# Side-chain swaps in an antibody Fv against heat shock protein 15

The target was heat shock protein 15 from Pseudomonadota: MRLDKWLWAARFYKTRRLAVEAIEKHQVSVNGDNAKPARMIKIGDTLVIEKAGETFVIIIDDLSEVRGPAPKAQLLYHETEESLAKRLADREMRKLVHAPKPDKAPDKKDRQLLRKMRHSHE

The starting Fv, numbered sequentially along each chain, was: VH: QVQLVQSGAEVKKPGASVKVSCKGSGYIFKRVSIHWVRQAPGQRLEWIGEIFPFLLSIKYNQKFKGRVTLTVDISASTAYMELSSLRSEDTAVYYCARNSYGGSAGGGLDIWGQGTLVTVSS VL: DVVMTQSPLSLPVTPGEPASISCRSSQSVLYRKYHTYLNWYLQKPGQSPQLLIYGASNRYSGVPDRFSGSGSGTDFTLKISRVEAEDVGVYYCMQSVDVPPTFGQGTKVEIK

The two are predicted to dock like this:
Amino acid sequence: MRLDKWLWAARFYKTRRLAVEAIEKHQVSVNGDNAKPARMIKIGDTLVIEKAGETFVIIIDDLSEVRGPAPKAQLLYHETEESLAKRLADREMRKLVHAPKPDKAPDKKDRQLLRKMRHSHE
Amino acid sequence: QVQLVQSGAEVKKPGASVKVSCKGSGYIFKRVSIHWVRQAPGQRLEWIGEIFPFLLSIKYNQKFKGRVTLTVDISASTAYMELSSLRSEDTAVYYCARNSYGGSAGGGLDIWGQGTLVTVSS
Amino acid sequence: DVVMTQSPLSLPVTPGEPASISCRSSQSVLYRKYHTYLNWYLQKPGQSPQLLIYGASNRYSGVPDRFSGSGSGTDFTLKISRVEAEDVGVYYCMQSVDVPPTFGQGTKVEIK
């Protein structure tokens, strides 16, 4: 199955054209290599996706040529726990750098928010 | 060509430490995990740990708890394994290998270094 | 740790004849319903291991089609349809579903 179509079906990009553009800008790699939009992917491939200043490391769980609703699209892949943890830590670090006088670990409210955010993406 | 080139053989006394290097070339070093595996004479392969350079994610085999340290120098495309408090049973060939699927939960170790013989003798 | 058990441990073969190696895991190597994290390696005499099969049945790039992998759950098989002299060495199965990843004992294939 083509990489560009899968990225669209999995809802990483709203259109195939946007997926193609991201791939051509080297924002998507497959198994450690830069890819072409027509790259044939398979279950078990690892994608590294650079999007909106963040990097996602995901594993392909299933293939689909149909762009379904978000809950079905999320069944096509999973983000590695290490990737999610790093994204959430980086988001929290950016808040601390820009927040006035950060002097303690995040409070309970901030920790709850970080847990909720680990389940969100486009 | 994709290669992993390791440092040369070492002879150590019990209680010493050894640091083995593994330089990668021909691929995007930071986007692929490096695994360390050893093989004692006449024994099966034994996994030591992995490091994912981009995520700085490290996993260790608990058998080596507290004795092994994995590091990377991304700018030099080099991974390091340091094993301390050496014993005679640590005599083995030490390999680095990459996993092009990005993490410990993935495909095969597709490219291996040439191996580094570490001999521990009194 | 997941225990990987290979059979046979020694496999003398005649060139041109088939060979078969079994690998059994102490628990399922199926990850998230979709991924079978079972790999096969060949270590030729004096060489580093080389990847033959990943995901139980996927042939790695450049591996001859006489090599095939099959199986599911806990029982896996590597087959060589016609053994060649270059196929001698020790074959290892490996699981990577749990930390630590673990290898089988190895199967030494040699020409008789």

All structures and binding effects here were computed rather than measured, and may be mistaken.

1. With the starting Fv as the reference, the first candidate carried VH F52L + VL R32L. VH F52 had rested on target V57, and VL R32 on target H78. For predicted binding, the pair was strongly detrimental and was dropped. The complex could not be modelled reliably. Leucine may have covered V57 less well than the aromatic ring, but neither swap was tested alone.

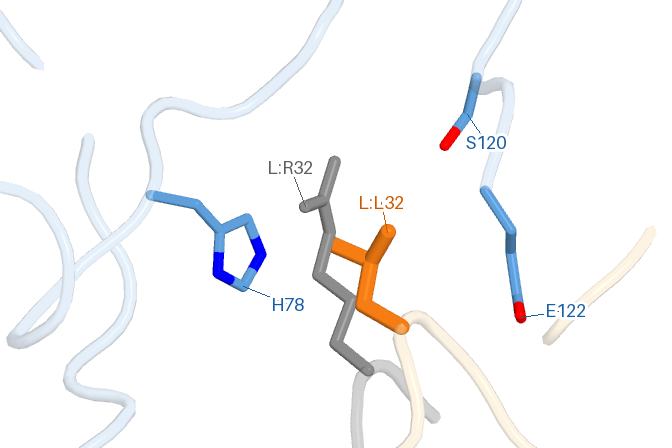
VL R32L near target H78, S120 and E122, with the old side chain gray, the new one orange and target residues blue. Dashes in these pictures mark polar contacts in a single prediction; the discussion ignores those that don't recur across predictions.

2. VH L55E + VH S100H replaced a leucine lying against target V57, E82, S83 and K86, and a serine touching target N31. The swaps were predicted to disfavor complex formation, so the reference stood. No dependable structure emerged, although a carboxylate would plausibly sit poorly between nonpolar V57 and acidic E82.

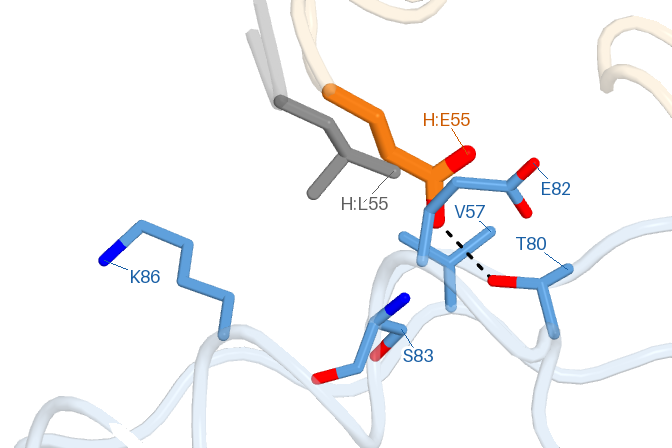
VH L55E among target V57, E82, S83 and K86.

3. VL R32Y exchanged the arginine against target H78 for tyrosine. Predicted engagement was reduced relative to the reference, and the swap was set aside. The Fv had no clear placement on the target, leaving the cause unexplained.

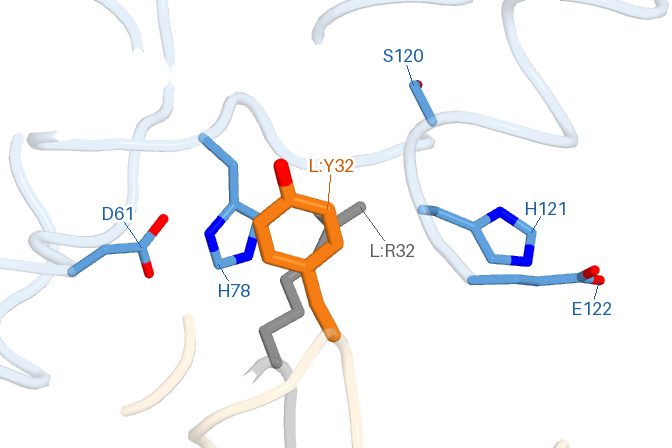
VL R32Y with target D61, H78 and S120 to E122.

4. VH I28G + VH K59T altered an isoleucine touching target N34 and a lysine salt-bridged to target E82. The computed outcome was a loss, and neither swap was kept. The new geometry was uncertain. Glycine offers no side chain and threonine no positive charge, so either could have cost a useful contact.

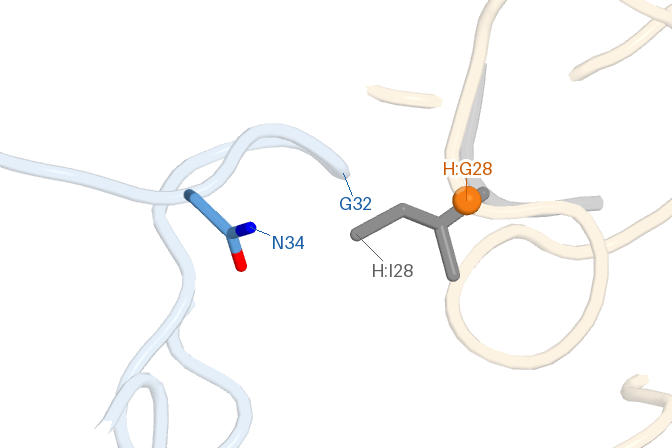
VH I28G beside target G32 and N34.

5. VH F54Q replaced a CDR-H2 phenylalanine that leaned on target T55. As far as modelled binding went, the swap was highly beneficial, and this candidate became the reference. Q54 hydrogen-bonded to target E50, while neighboring VH L55 traded its contacts with target E82 and K86 for one with T55. A slimmer, flexible side chain probably suited this partly polar surface better than a bulky ring, so the gain need not have come from the hydrogen bond itself.

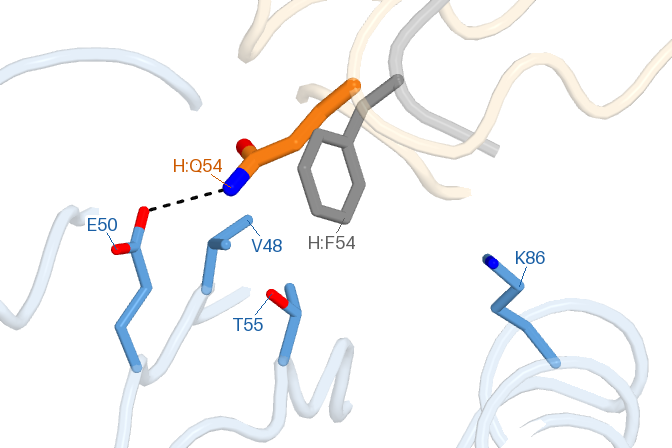
VH F54Q among target V48, E50, T55 and K86.

6. VL R32Y + VL D98Q changed the arginine on target H78 and an aspartate with no lasting target contact. The pair was predicted to leave complex formation essentially unaffected and was not adopted. VL Y32 reached both target D61 and H78, while VL Q98 stayed unengaged. Elsewhere, VH K30 formed a salt bridge with target E50, and VH S104 a hydrogen bond with target T46. Additional contacts thus did not guarantee a better design.

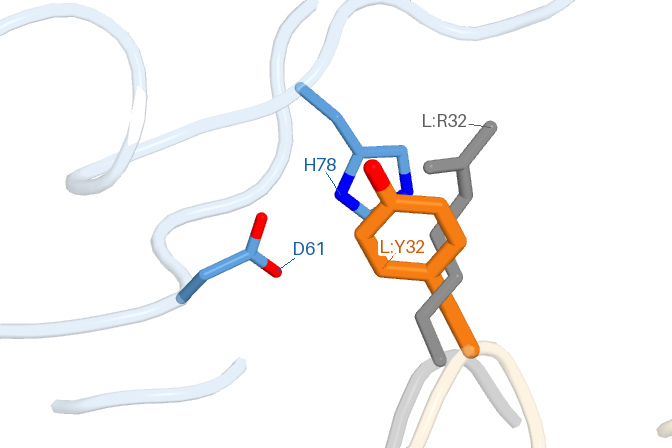
VL R32Y beside target D61 and H78.

7. VL R32N + VL Y37W replaced the same arginine on target H78 and a tyrosine that grazed target I59. Modelled engagement fell below that of the reference, which was retained. VL N32 hydrogen-bonded to H78, and VL W37 still only skimmed I59. The hydrogen bond may not have repaid the lost packing, or the larger ring may have crowded its loop.

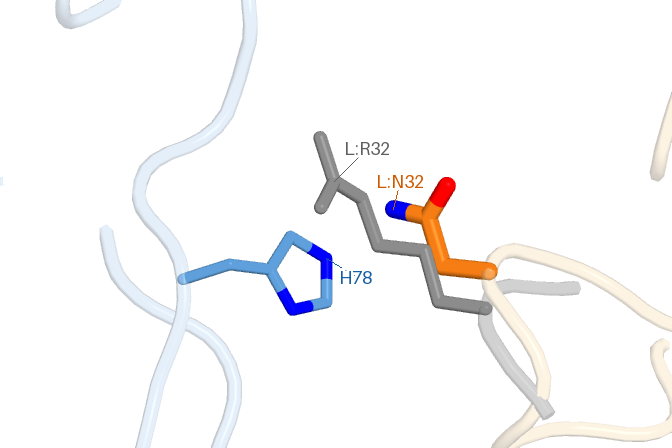
VL R32N next to target H78.

8. VH S100R + VH G102E put charges into CDR-H3, where the serine had brushed target N31 and the glycine target N31 and G32. The predicted outcome was a large loss, and the pair was discarded. VH R100 lay against N31, hydrogen-bonded to its backbone and formed a salt bridge with target D33, but also approached target R39. VH E102 scarcely reached target T46. Repulsion between the arginines, or the cost of stripping water from the new charges, may have outweighed the added bonds.

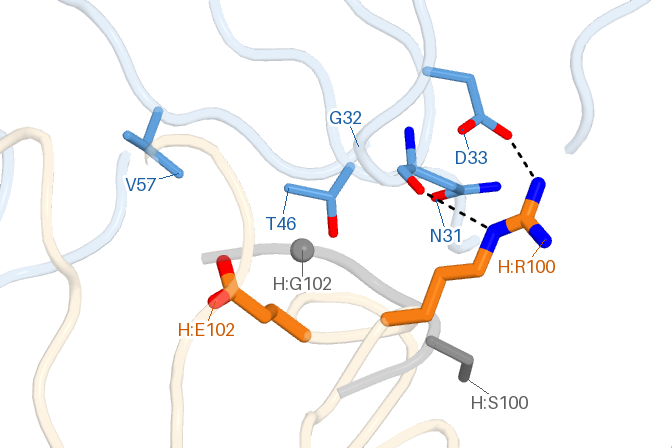
VH S100R + VH G102E with target N31, G32, D33 and T46.

9. VH S104T added a methyl group to a serine that had no regular partner on the target. For predicted binding, the swap was neutral, and serine stayed. The threonine made only glancing contact with target T80, probably too little to matter.

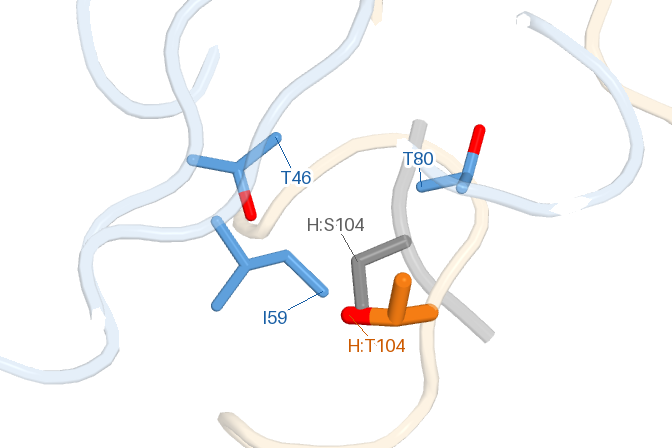
VH S104T near target T46, I59 and T80.

10. VH V32H + VL R32Y changed the valine on target G32 and the arginine on target H78. The pair was predicted to favor complex formation, and both swaps entered the reference. VH H32 kept the glycine contact, and VL Y32 spanned target D61 and H78. VH Q54 gave up its bond to target E50 and settled on T55, VH L55 gained target V57 and E82, and VH I28 left target N34. Because the tyrosine had brought no gain earlier, the histidine or the combination probably mattered, perhaps because a flat ring fits well over the exposed backbone of a glycine.

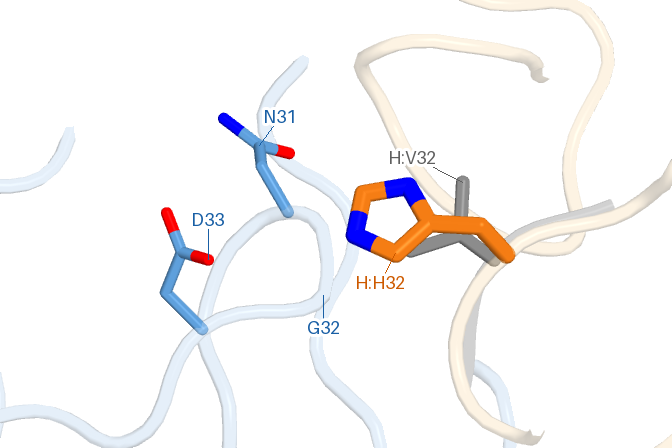
VH V32H beside target N31, G32 and D33.

11. VL H35A shortened a histidine that lay against target I59 and hydrogen-bonded to target D61. Computed engagement was greatly reduced relative to the reference, so histidine stayed. No trustworthy arrangement of the complex was found. Alanine can supply neither the ring's surface nor its hydrogen bond, which suggested that this dual contact anchored CDR-L1.

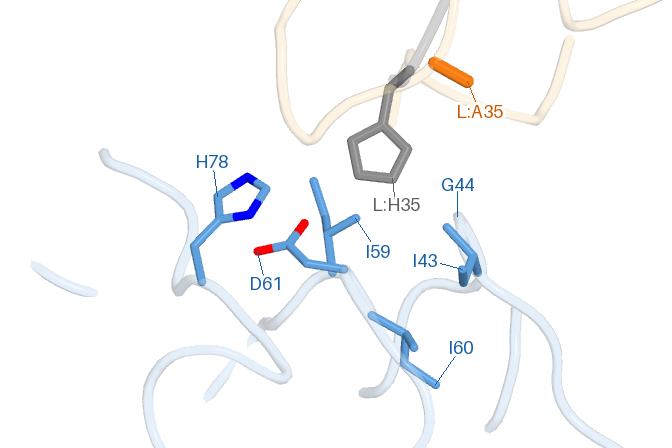
VL H35A laid onto the reference pose, near target I59, I60, D61 and H78.

12. VL K33F replaced a lysine that ran along target D61 and hydrogen-bonded to the backbone of target L75. The modelled outcome was a severe loss, and the swap was rejected. The binding geometry was unresolved, but a phenyl ring cannot donate that hydrogen bond and was presumably a poor neighbor for the aspartate.

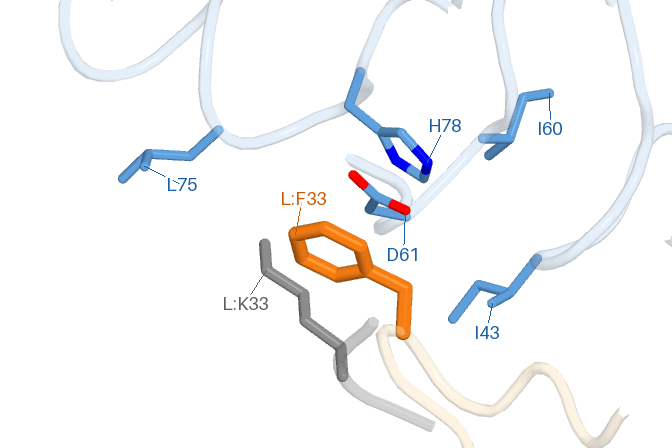
VL K33F superimposed on the reference pose, near target D61, L75 and H78.

13. VH H32E + VH S57K altered the histidine on target G32 and a serine against target E82. In terms of expected binding, the pair was highly detrimental and went no further. No reliable structure showed why. Glutamate may have been repelled by nearby target D33, or lysine, despite complementing E82 in charge, may have been too long for the serine's place.

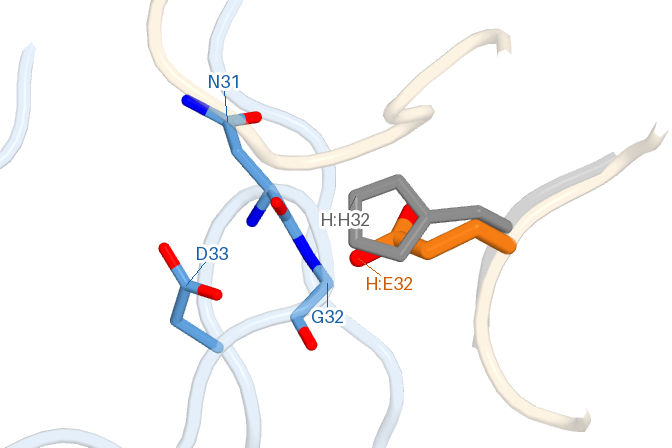
VH H32E laid onto the reference pose, beside target N31, G32 and D33.

14. VL Y32R + VL H35R replaced the tyrosine on target D61 and H78 and the histidine on target I59 and D61. The swaps were predicted to disfavor complex formation strongly, and the reference held. The Fv could not be placed with confidence. Positive charge near D61 was apparently no substitute for the fit of the rings, consistent with the sensitivity of VL H35 in candidate 11.

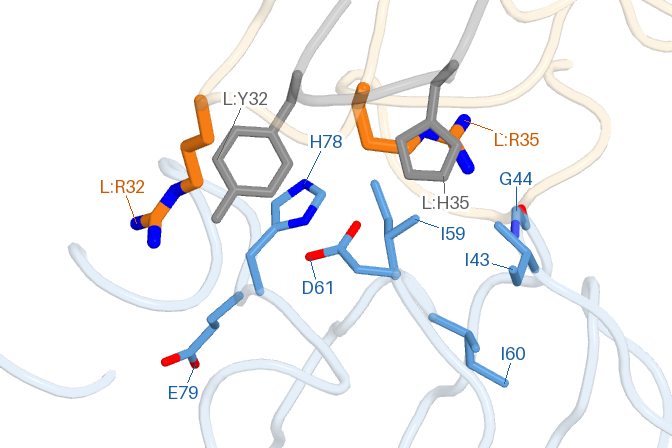
VL Y32R + VL H35R with target I59, D61, H78 and E79.

15. VH Q54V + VL P101R changed a glutamine now resting on target V48 and T55, and a CDR-L3 proline without a consistent target contact. Predicted engagement improved, making this candidate the reference. VH V54 only brushed target V48, T55 and K86, and VL R101 found no steady partner on the target. VH R31 gained a hydrogen bond to target N34 while losing one to S29 and its salt bridge to E50. These contacts did not clearly explain the gain or assign it to either swap, although VH position 54 evidently needed no polar group.

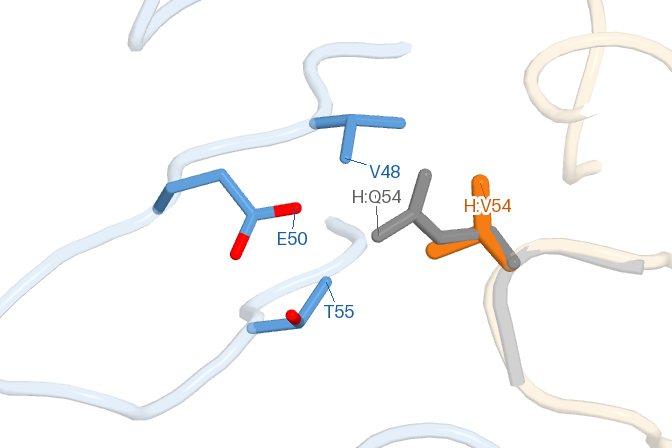
VH Q54V near target V48, E50 and T55.

16. VH H32G + VL Y32R removed the histidine ring from target G32 and the tyrosine ring from target D61 and H78. The computed outcome was a large loss, and both rings were retained. The new glycine made no stable contact, and the arginine touched only H78. Hydrogen bonds from VH R31 to target N34 and from VH Y101 to target K42 also disappeared, although other contacts formed in CDR-H1. Losing packing on both chains at once probably loosened the fit.

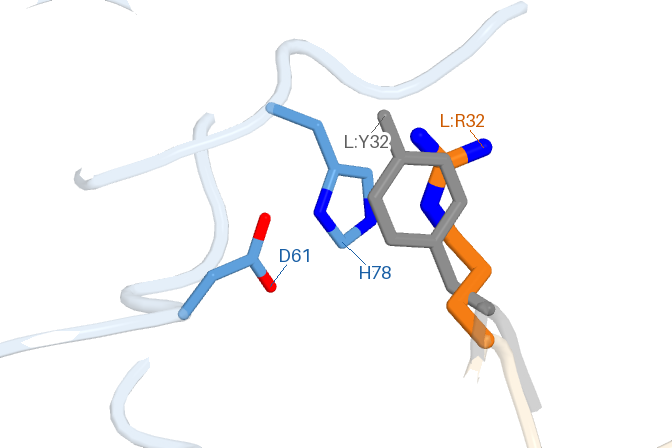
VL Y32R beside target D61 and H78.

17. VH L55Y enlarged the leucine seated among target V57, E82, S83 and K86. For modelled binding, the swap was strongly detrimental, and leucine stayed. No convincing complex emerged. The rigid phenol was probably too large for a site that suited a branched aliphatic side chain.

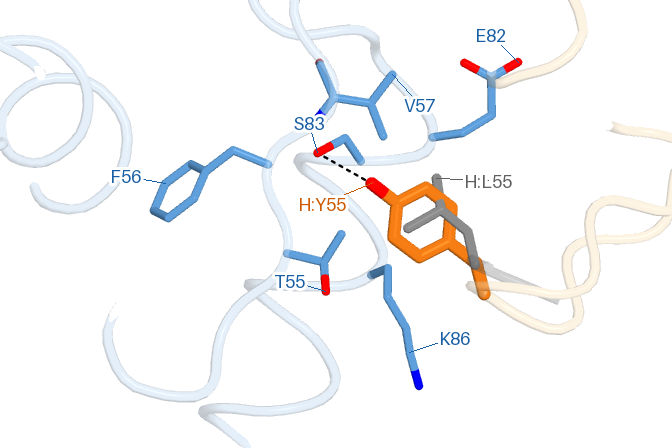
VH L55Y among target T55, V57, E82, S83 and K86.

Candidate 15 was the best overall, differing from the start by VH V32H + VH F54V + VL R32Y + VL P101R. It was predicted to bind far better than the starting Fv, and its interface was modelled with confidence.

Its sequence was: VH: QVQLVQSGAEVKKPGASVKVSCKGSGYIFKRHSIHWVRQAPGQRLEWIGEIFPVLLSIKYNQKFKGRVTLTVDISASTAYMELSSLRSEDTAVYYCARNSYGGSAGGGLDIWGQGTLVTVSS VL: DVVMTQSPLSLPVTPGEPASISCRSSQSVLYYKYHTYLNWYLQKPGQSPQLLIYGASNRYSGVPDRFSGSGSGTDFTLKISRVEAEDVGVYYCMQSVDVPRTFGQGTKVEIK

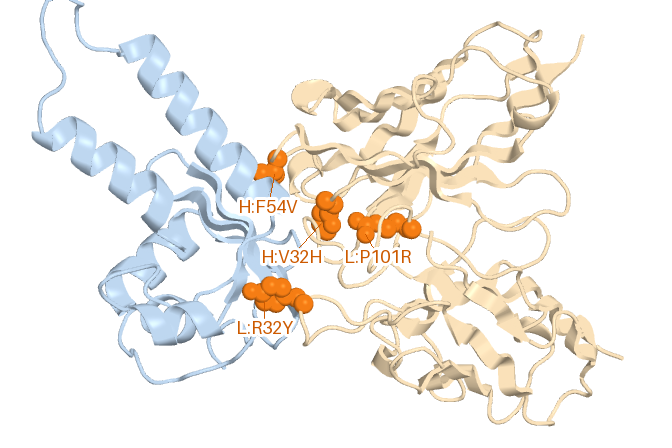
The whole final complex, with the target pale blue, the binder pale orange and side chains that differ from the start as orange spheres.

On VL, the predictions favored a CDR-L1 that combined rings and hydrogen-bonding groups around target I59, D61 and H78. Single swaps gave the clearest support to VL H35 and K33, while VL Y31, Y32 and Y34 added aromatic packing. The value of VL Y32 depended on context, since it was unfavorable alone in the starting Fv.

On VH, they favored leucine at position 55, against target V57 and the helix bearing E82, S83 and K86, with something smaller than phenylalanine at position 54. VH F52 on target V57, VH S57 and K59 on target E82, and VH H32 on target G32 also appeared worth keeping, though the evidence came from paired swaps. VH R31, Y101 and S104 completed the modelled interface with hydrogen bonds to target N34, K42 and T46, respectively.

The predictions argued against aromatic bulk at VH 54, VH 55 and VL 33, and against shortening VL H35. They also cautioned against adding charges at the interface simply because an opposite charge lay nearby, since even a new salt bridge could accompany a large loss.